Designing a minibinder against a four-helix bundle protein from Amniculibacterium

The target, a four-helix bundle protein from Amniculibacterium or possibly one domain of it, has this sequence: MERSKRFRNNNFQSIGRFPKIEQYGITNQIRRVTFSISANIAEGISRKTNADKARFINQAYSSSIEVLNFLIISHELTWIETEKYIELRKKIESITNKLNSFYNKLKNNDNLTT

The starting binder is a 68-residue miniprotein: MSEKSSSSKIAKEAKKILKSIRRKFQKFDKKSSKKGSSEEKKKKRKKSMVKLIDFLLDATEKILDLID

Structure prediction before any mutation:
């Protein structure tokens, strides 16, 4: 992995070119995705088997990555101030790290049958 | 391990936190669906969205702390 290809000439420019309708759609989507992180974690906690828990935790992880991508794009579009972006980014990175750690714990306990 | 009372207590507490998240999300959704075309209303909508994300991330960390 050599190039730090920050996508500065591609997807971000495309997103910025469809302002009003796409902005409403993206805003609704990100609210639902952010909520789904907590919903999937809570659902996973209530499951009985580690395989079931891991499935929900993985969904929460995917949603958290999507939120991180949204924060990065929103900061580049100046929708979020830099200080607030740093604050929110720290929170989402902490969440993704904890989700990954928990997922690994679930998979290690589940490996006994192989 | 099949965790008994401790796991059940954690699931109960996580449900409480999720309930409060859902309540906040529904209130926010109501406000956000009132669309304004003025620049001031657009600014408020983005600001409200950021506040909701901030709240949701804080609440998610609380739930994660239950399992740590």
């Amino acid at each position: 992995m050599e190039r730090s290809k920050r996508f500065r000439n591609n997807n971000f420019q495309s997103i910025g070119r469809f302002p009003k309708i796409e902005q409403y759609g993206i805003t609704n989507q990100i609210r639902r995705v952010t909520f789904s992180i907590s919903a999937n974690i809570a659902e996973g906690i209530s499951r009985k088997t580690n395989a079931d828990k891991a499935r929900f935790i993985n969904q929460a992880y995917s949603s958290s990555i999507e939120v991180l991508n949204f924060l990065i794009i929103s900061h580049e579009l100046t929708w979020i101030e830099t200080e607030k972006y740093i604050e929110l980014r720290k929170k989402i990175e902490s969440i993704t790290n904890k989700l990954n750690s928990f997922y690994n714990k679930l998979k290690n306990n589940d490996n006994l049958t192989t | 391990m099949s965790e008994k009372s401790s796991s059940s207590k954690i699931a109960k507490e996580a449900k409480k936190i999720l309930k409060s998240i859902r309540r906040k999300f529904q209130k926010f959704d109501k406000k956000s669906s009132k669309k304004g075309s003025s620049e001031e209303k657009k600014k408020k909508r983005k600001k409200s969205m950021v506040k909701l994300i901030d709240f949701l991330l804080d609440a998610t960390e609380k739930i994660l702390d239950l399992i740590d």

The binder lays two helices against the bundle. Its first covers the target's R31, F35, S38, A39 and A42. Its longer second helix runs from the target's Y24 and W79, across a hydrophobic stretch including L88, I92, I95 and I41, to F102. Along that stretch, binder aspartates pair with the target's K84, K91 and K98.

All structures and effects described here are a model's predictions, plausible but untested by experiment. Each round makes substitutions in the incumbent, the best design so far, and is judged against it.

Round 1. The binder receives K42→Q, K46→P, L57→F and D68→S. K46 rests on the target's W79 and L57 on its K91, I92 and I95, while K42 and D68 contribute little contact. With these substitutions, the binder's predicted hold is essentially unchanged, and the starting design stays. F57 reaches further, adding the target's T34, V67, L71 and L88, but P46 loses W79. Proline also tends to strain a helix, so a gain and a loss may be cancelling.

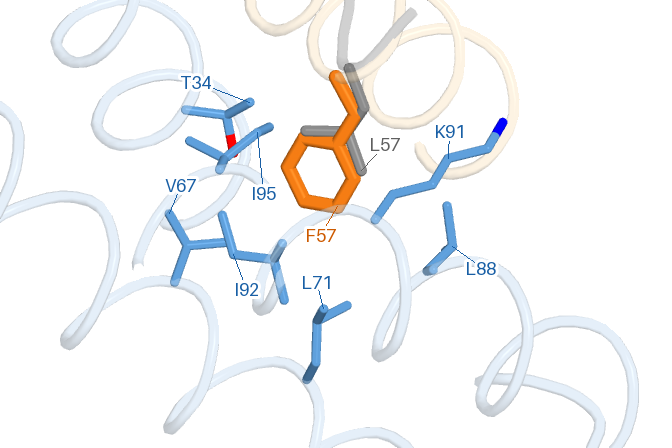
L57→F beside the target's T34, V67, L71, L88 and I95, with the old side chain gray, the new one orange and target residues blue. Throughout, dashed lines are the polar contacts of just the one model drawn; the text counts only contacts that most of the models share.

Round 2. E61→L and I67→V alter the second helix. E61 hydrogen-bonds to the target's S94 and lies against I95, and I67 touches the target's I45 and F102. Predicted binding after the pair is stronger, and this design becomes the incumbent. L61 gives up the hydrogen bond but packs against the target's K91, S94, I95 and K98, while V67 keeps its predecessor's partners. Lysine has a long hydrocarbon stem, which may make this patch a good home for leucine, although the two substitutions are not separated.

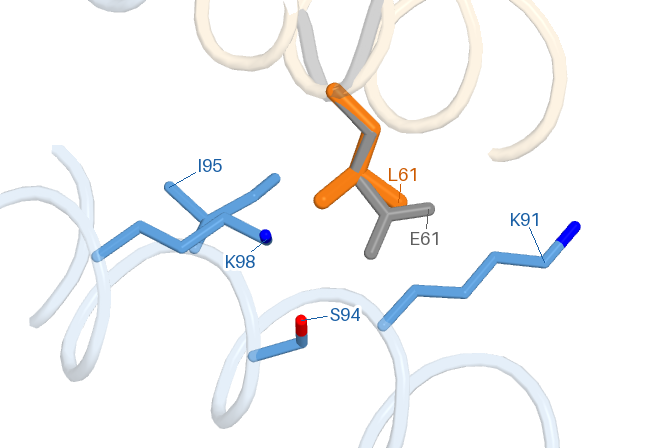
E61→L with the target's K91, S94, I95 and K98.

Round 3. The substitutions are R22→W, D58→Y, L64→Y and V67→Y. R22 lies on the target's F35, D58 forms a salt bridge with its K91, L64 sits among its I41, I95, K98 and L99, and the binder's V67 meets I45 and F102. Grafting these onto the incumbent greatly loosens its predicted grip, and they are dropped. The model cannot place the binder reliably, so there are no new contacts to read. So much aromatic bulk may overcrowd the interface, but no single residue can be blamed.

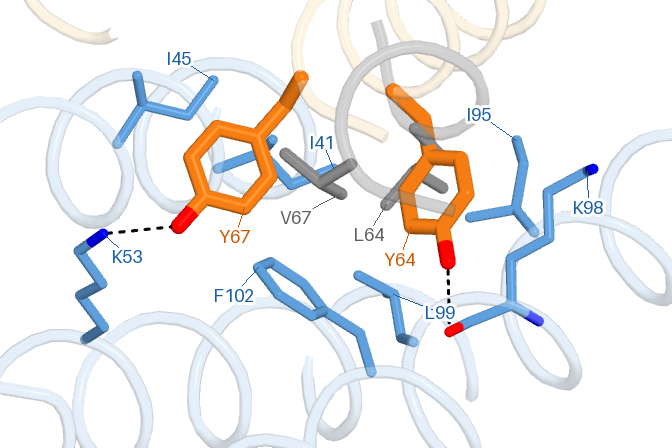
L64→Y and V67→Y near the target's I41, I45, I95, K98, L99 and F102.

Round 4. I10→V and F25→E fall in the first helix, where I10 touches the target's I45 and F25 its R31 and R32. Computed affinity is roughly maintained, and the incumbent stands. V10 still reaches I45, and E25 contacts the target's F35 and forms a salt bridge with R31. The charge pair may make up for the lost ring, which suggests that position 25 need not be aromatic.

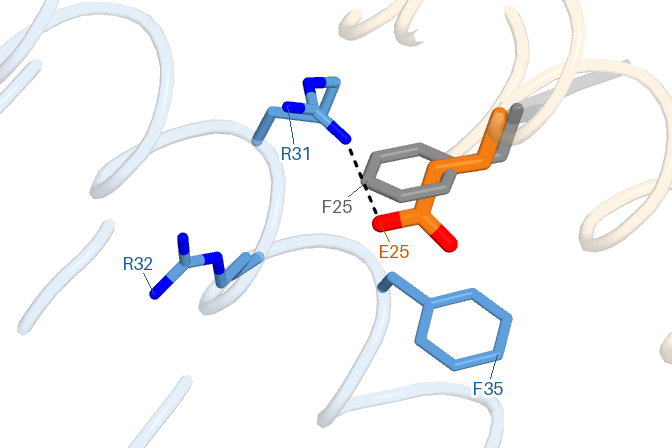
F25→E with the target's R31, R32 and F35.

Round 5. The binder takes F28→Y, D29→N, L56→Y and I63→M. F28 grazes the target's R31, D29 forms a salt bridge with it, L56 touches the target's T34, and I63 its S38 and I41. This set has an about neutral influence on predicted binding and is not kept. Y28 settles against R31, Y56 adds the target's F35, and M63 adds A42, but uncharged N29 loses the salt bridge. The extra packing may only offset that loss.

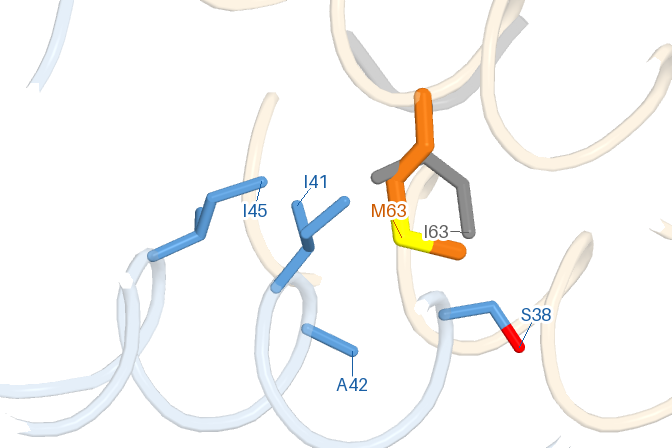
I63→M with the target's S38, I41, A42 and I45.

Round 6. F25→L is made alone, replacing the ring that lies on the target's R31 and R32. For predicted binding it is beneficial, and it is carried forward. L25 keeps R31 and trades R32 for the target's F35. Glutamate reached the same partners in round 4 without a net gain, so the advantage probably lies in meeting F35 and the arginine's stem with a compact nonpolar side chain.

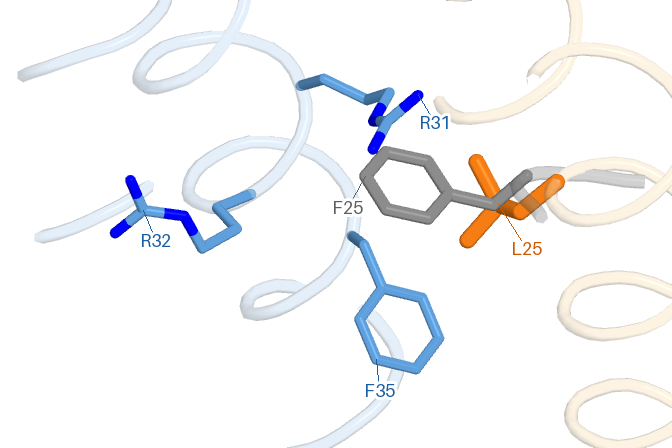
F25→L with the target's R31, R32 and F35.

Round 7. L57→F and I63→M are combined. L57 touches the target's K91, I92 and I95, and I63 its S38 and I41. With both, the binder's modelled hold tightens, giving a new incumbent. F57 adds the target's T34, V67 and L88, and M63 extends to A42, although the binder's M49 and I53 leave the target's F70. The larger side chains probably fill space between the target's helices. Each appeared earlier in a neutral set, so either their companions masked a benefit or they work best together in this background.

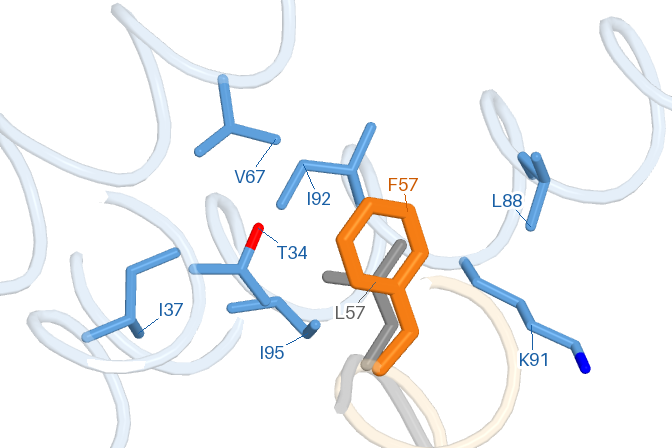
L57→F among the target's T34, I37, V67, L88, K91, I92 and I95.

Round 8. The substitutions are L25→R, I53→V, L61→I and M63→S. On the target, L25 covers R31 and F35, I53 touches I30, L61 spans K91, S94, I95 and K98, and M63 meets S38, I41 and A42. Predicted binding after these changes is much weaker, and none is retained. R25, V53 and S63 only brush the target, and I61 loses S94 and K98. Thinner packing at several places is the likely cause, perhaps compounded by a positive charge near the target's R31.

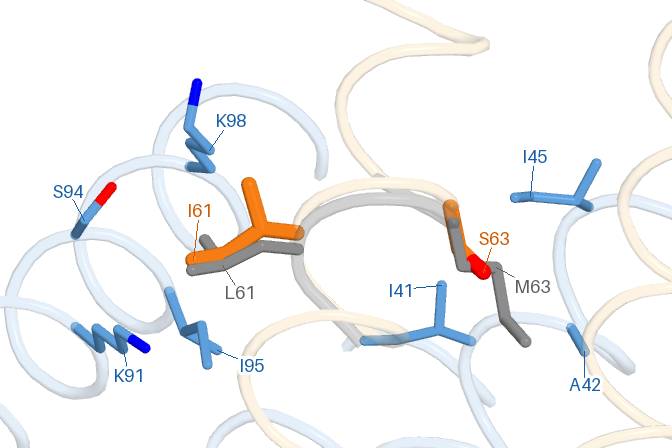
L61→I and M63→S with the target's I41, A42, I45, K91, S94, I95 and K98.

Round 9. A11→G accompanies L64→Y. A11 lightly touches the target's I45 and S46, and L64 nests among its I41, I95, K98 and L99. Adding the pair loosens the incumbent's predicted grip, so it is set aside. G11 makes no lasting contact. Y64 hydrogen-bonds to the backbone of the target's K98 and reaches F102, but leaves I41 and I95. The new bond may not repay the lost hydrophobic packing, and glycine may also destabilize the first helix.

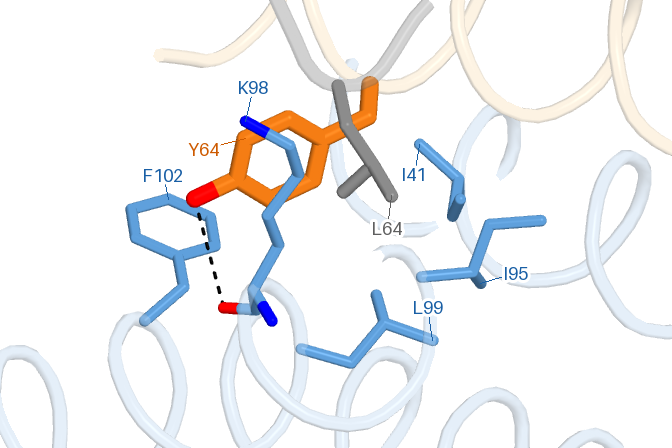
L64→Y with the target's I41, I95, K98, L99 and F102.

Round 10. L18→F enlarges a residue lying on the target's F35, S38 and A39. Relative to the incumbent, predicted affinity holds about level, and leucine stays. F18 adds the target's A42, but the binder's A14 loses that same partner. The ring seems to redistribute contact more than increase it.

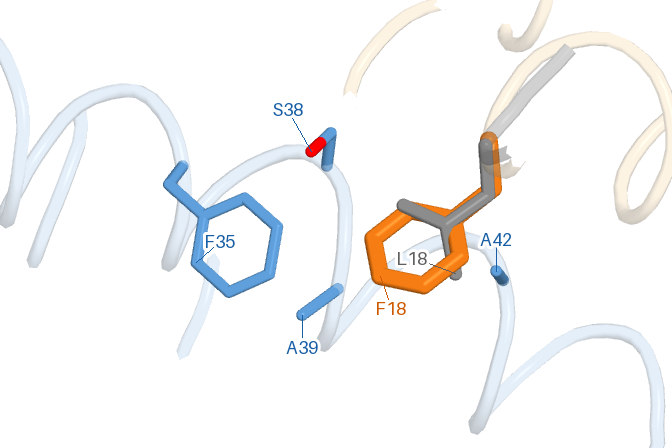
L18→F with the target's F35, S38, A39 and A42.

Round 11. L18→V and L64→I replace two leucines, the first on the target's F35, S38 and A39, the second among its I41, I95, K98 and L99. These substitutions disfavor binding in the model and are discarded. V18 no longer reaches A39, while I64 keeps all its partners. Nearby, the binder's R22 slips off F35 and L61 off K98. Both new residues branch close to the backbone, which may suit these helical positions less well, but their effects cannot be separated.

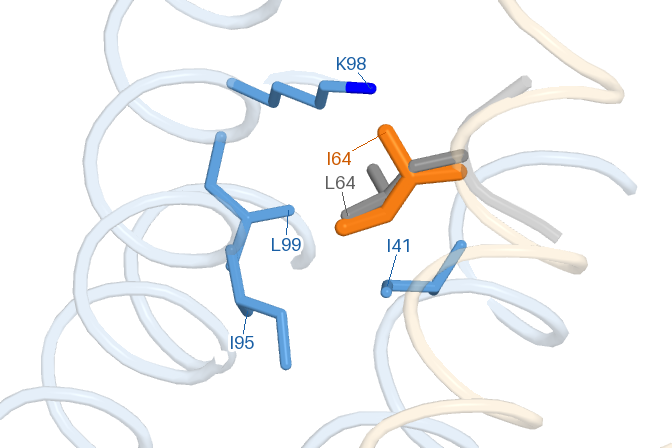
L64→I with the target's I41, I95, K98 and L99.

Round 12. The binder receives K46→H, D58→E, D65→E and V67→N. K46 has no stable partner in the incumbent, D58 and D65 form salt bridges with the target's K91 and K98 respectively, and V67 touches the target's I45 and F102. For predicted binding the set is largely inconsequential, and the incumbent remains. H46 lies against the target's W79 and hydrogen-bonds to its backbone, and E58 preserves its salt bridge. E65 loses its own, however, and N67 keeps only F102, so gains and losses plausibly balance.

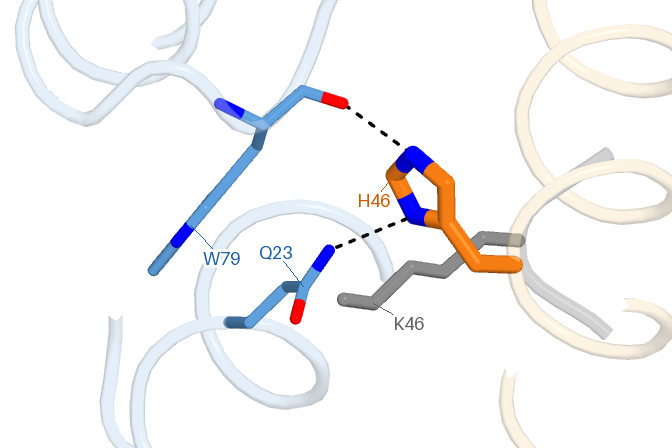
K46→H with the target's Q23 and W79.

Round 13. The substitutions are K15→P, F28→Q, L64→Y and D65→L. K15 has no regular contact, F28 rests on the target's R31, L64 sits among its I41, I95, K98 and L99, and D65 pairs with K98. With this set, the binder's predicted hold loosens sharply, and the design is dropped. Y64 again abandons I41 and I95, Q28 and L65 lose their partners, and P15 gains none. The first helix also sheds contacts with the target's F35, A39 and A42, possibly because proline distorts it. Every design carrying Y64 has fared worse, though it never appears alone.

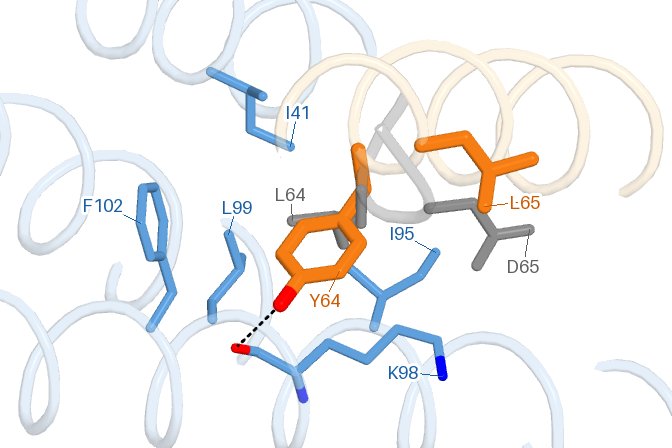
L64→Y and D65→L with the target's I41, I95, K98, L99 and F102.

Round 14. K15→Q, I21→Q, K46→Y and T60→D span both helices. Neither lysine has a stable partner, I21 touches the target's F35, and T60 its I95. Binding after these substitutions is predicted to be stronger, and the design takes over as incumbent. Q15 hydrogen-bonds to the target's S46, and both Q21 and D60 to its S38, with D60 also lying against I41 and I95. Y46 packs among the target's Q23, Y24, F70, W79 and I80 and hydrogen-bonds to S74. Pairing serine hydroxyls and filling an aromatic niche could both help, and the credit stays with the set.

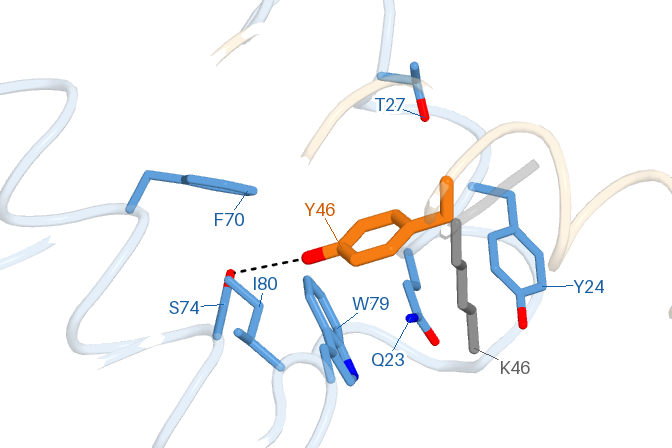
K46→Y with the target's Q23, Y24, F70, S74, W79 and I80.

Round 15. L18→F is paired with Y46→M. L18 covers the target's F35, S38, A39 and A42, and Y46 occupies the niche around its Y24, S74 and W79. Grafting these onto the incumbent leaves its modelled grip about the same, and neither is adopted. F18 keeps the same partners, whereas M46 retains only W79. The contacts do not explain why that loss costs so little, which cautions against crediting round 14 to tyrosine alone.

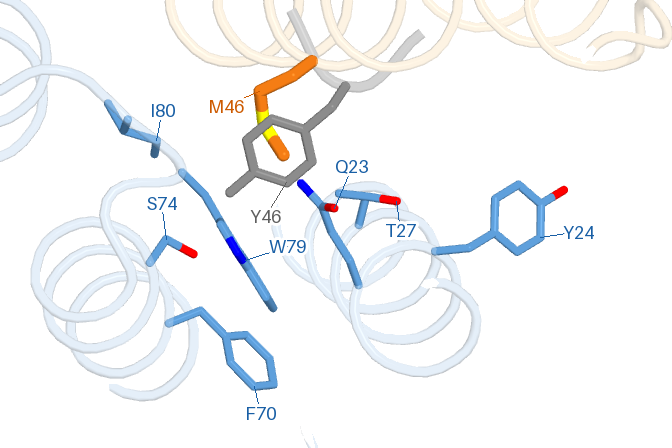
Y46→M with the target's Q23, Y24, F70, S74, W79 and I80.

Round 16. L18→F comes with Q21→P. L18 lies on the target's F35, S38, A39 and A42, and Q21 hydrogen-bonds to S38. Predicted affinity decreases against the incumbent, which is retained. F18 preserves leucine's contacts, but P21 loses the hydrogen bond and only skims F35. Since F18 was tolerated in rounds 10 and 15, proline is the likelier cause, through the missing bond or a disturbed helix.

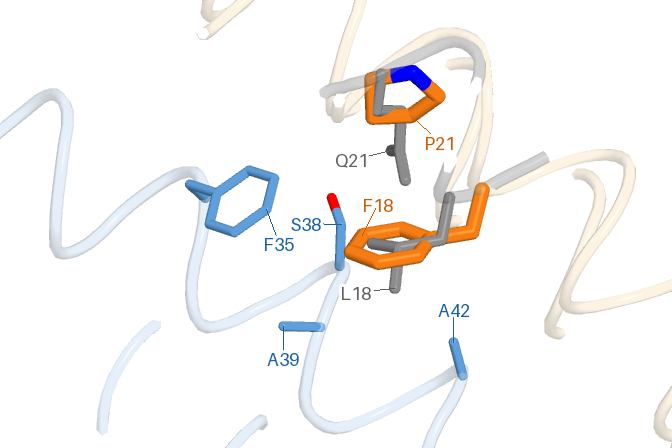
L18→F and Q21→P with the target's F35, S38, A39 and A42.

The best design overall comes from round 14. It carries K15→Q, I21→Q, F25→L, K46→Y, L57→F, T60→D, E61→L, I63→M and I67→V, and is predicted to bind far better than the start, with a confidently modelled interface.

Its sequence is: MSEKSSSSKIAKEAQKILKSQRRKLQKFDKKSSKKGSSEEKKKKRYKSMVKLIDFLFDADLKMLDLVD

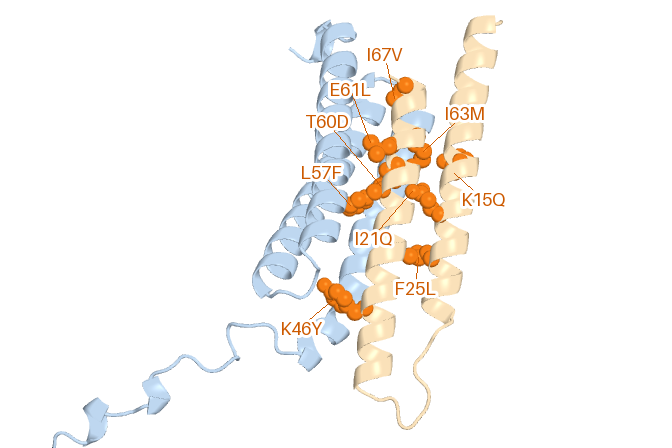
The final complex, with the target pale blue, the binder pale orange and side chains that differ from the start as orange spheres.

For this target, the predictions favor a hydrophobic core on the binder's second helix: phenylalanine at 57 against the target's V67, L88, I92 and I95, leucines at 61 and 64 around its I95 and K98, and methionine at 63 over its I41 and A42. On the first helix, the target's F35 suits leucine at binder position 25, the only improvement shown by a lone substitution, and leucine or phenylalanine at 18.

Around this core, the favored design uses Q15, Q21 and D60 to hydrogen-bond with the target's S46 and S38. Binder position 46 reaches the target's W79 with tyrosine, though methionine appears to serve about as well. Aspartates at binder positions 29, 54, 58 and 65 pair with the target's R31, K84, K91 and K98, but some of these bridges can be lost in sets with little predicted cost.

The predictions argue against tyrosine at binder position 64, several added aromatics at once, trimming the side chains at 18, 53 and 63, arginine at 25, and proline or glycine within the first helix. These cautions all come from combined substitutions, so each is less certain taken alone.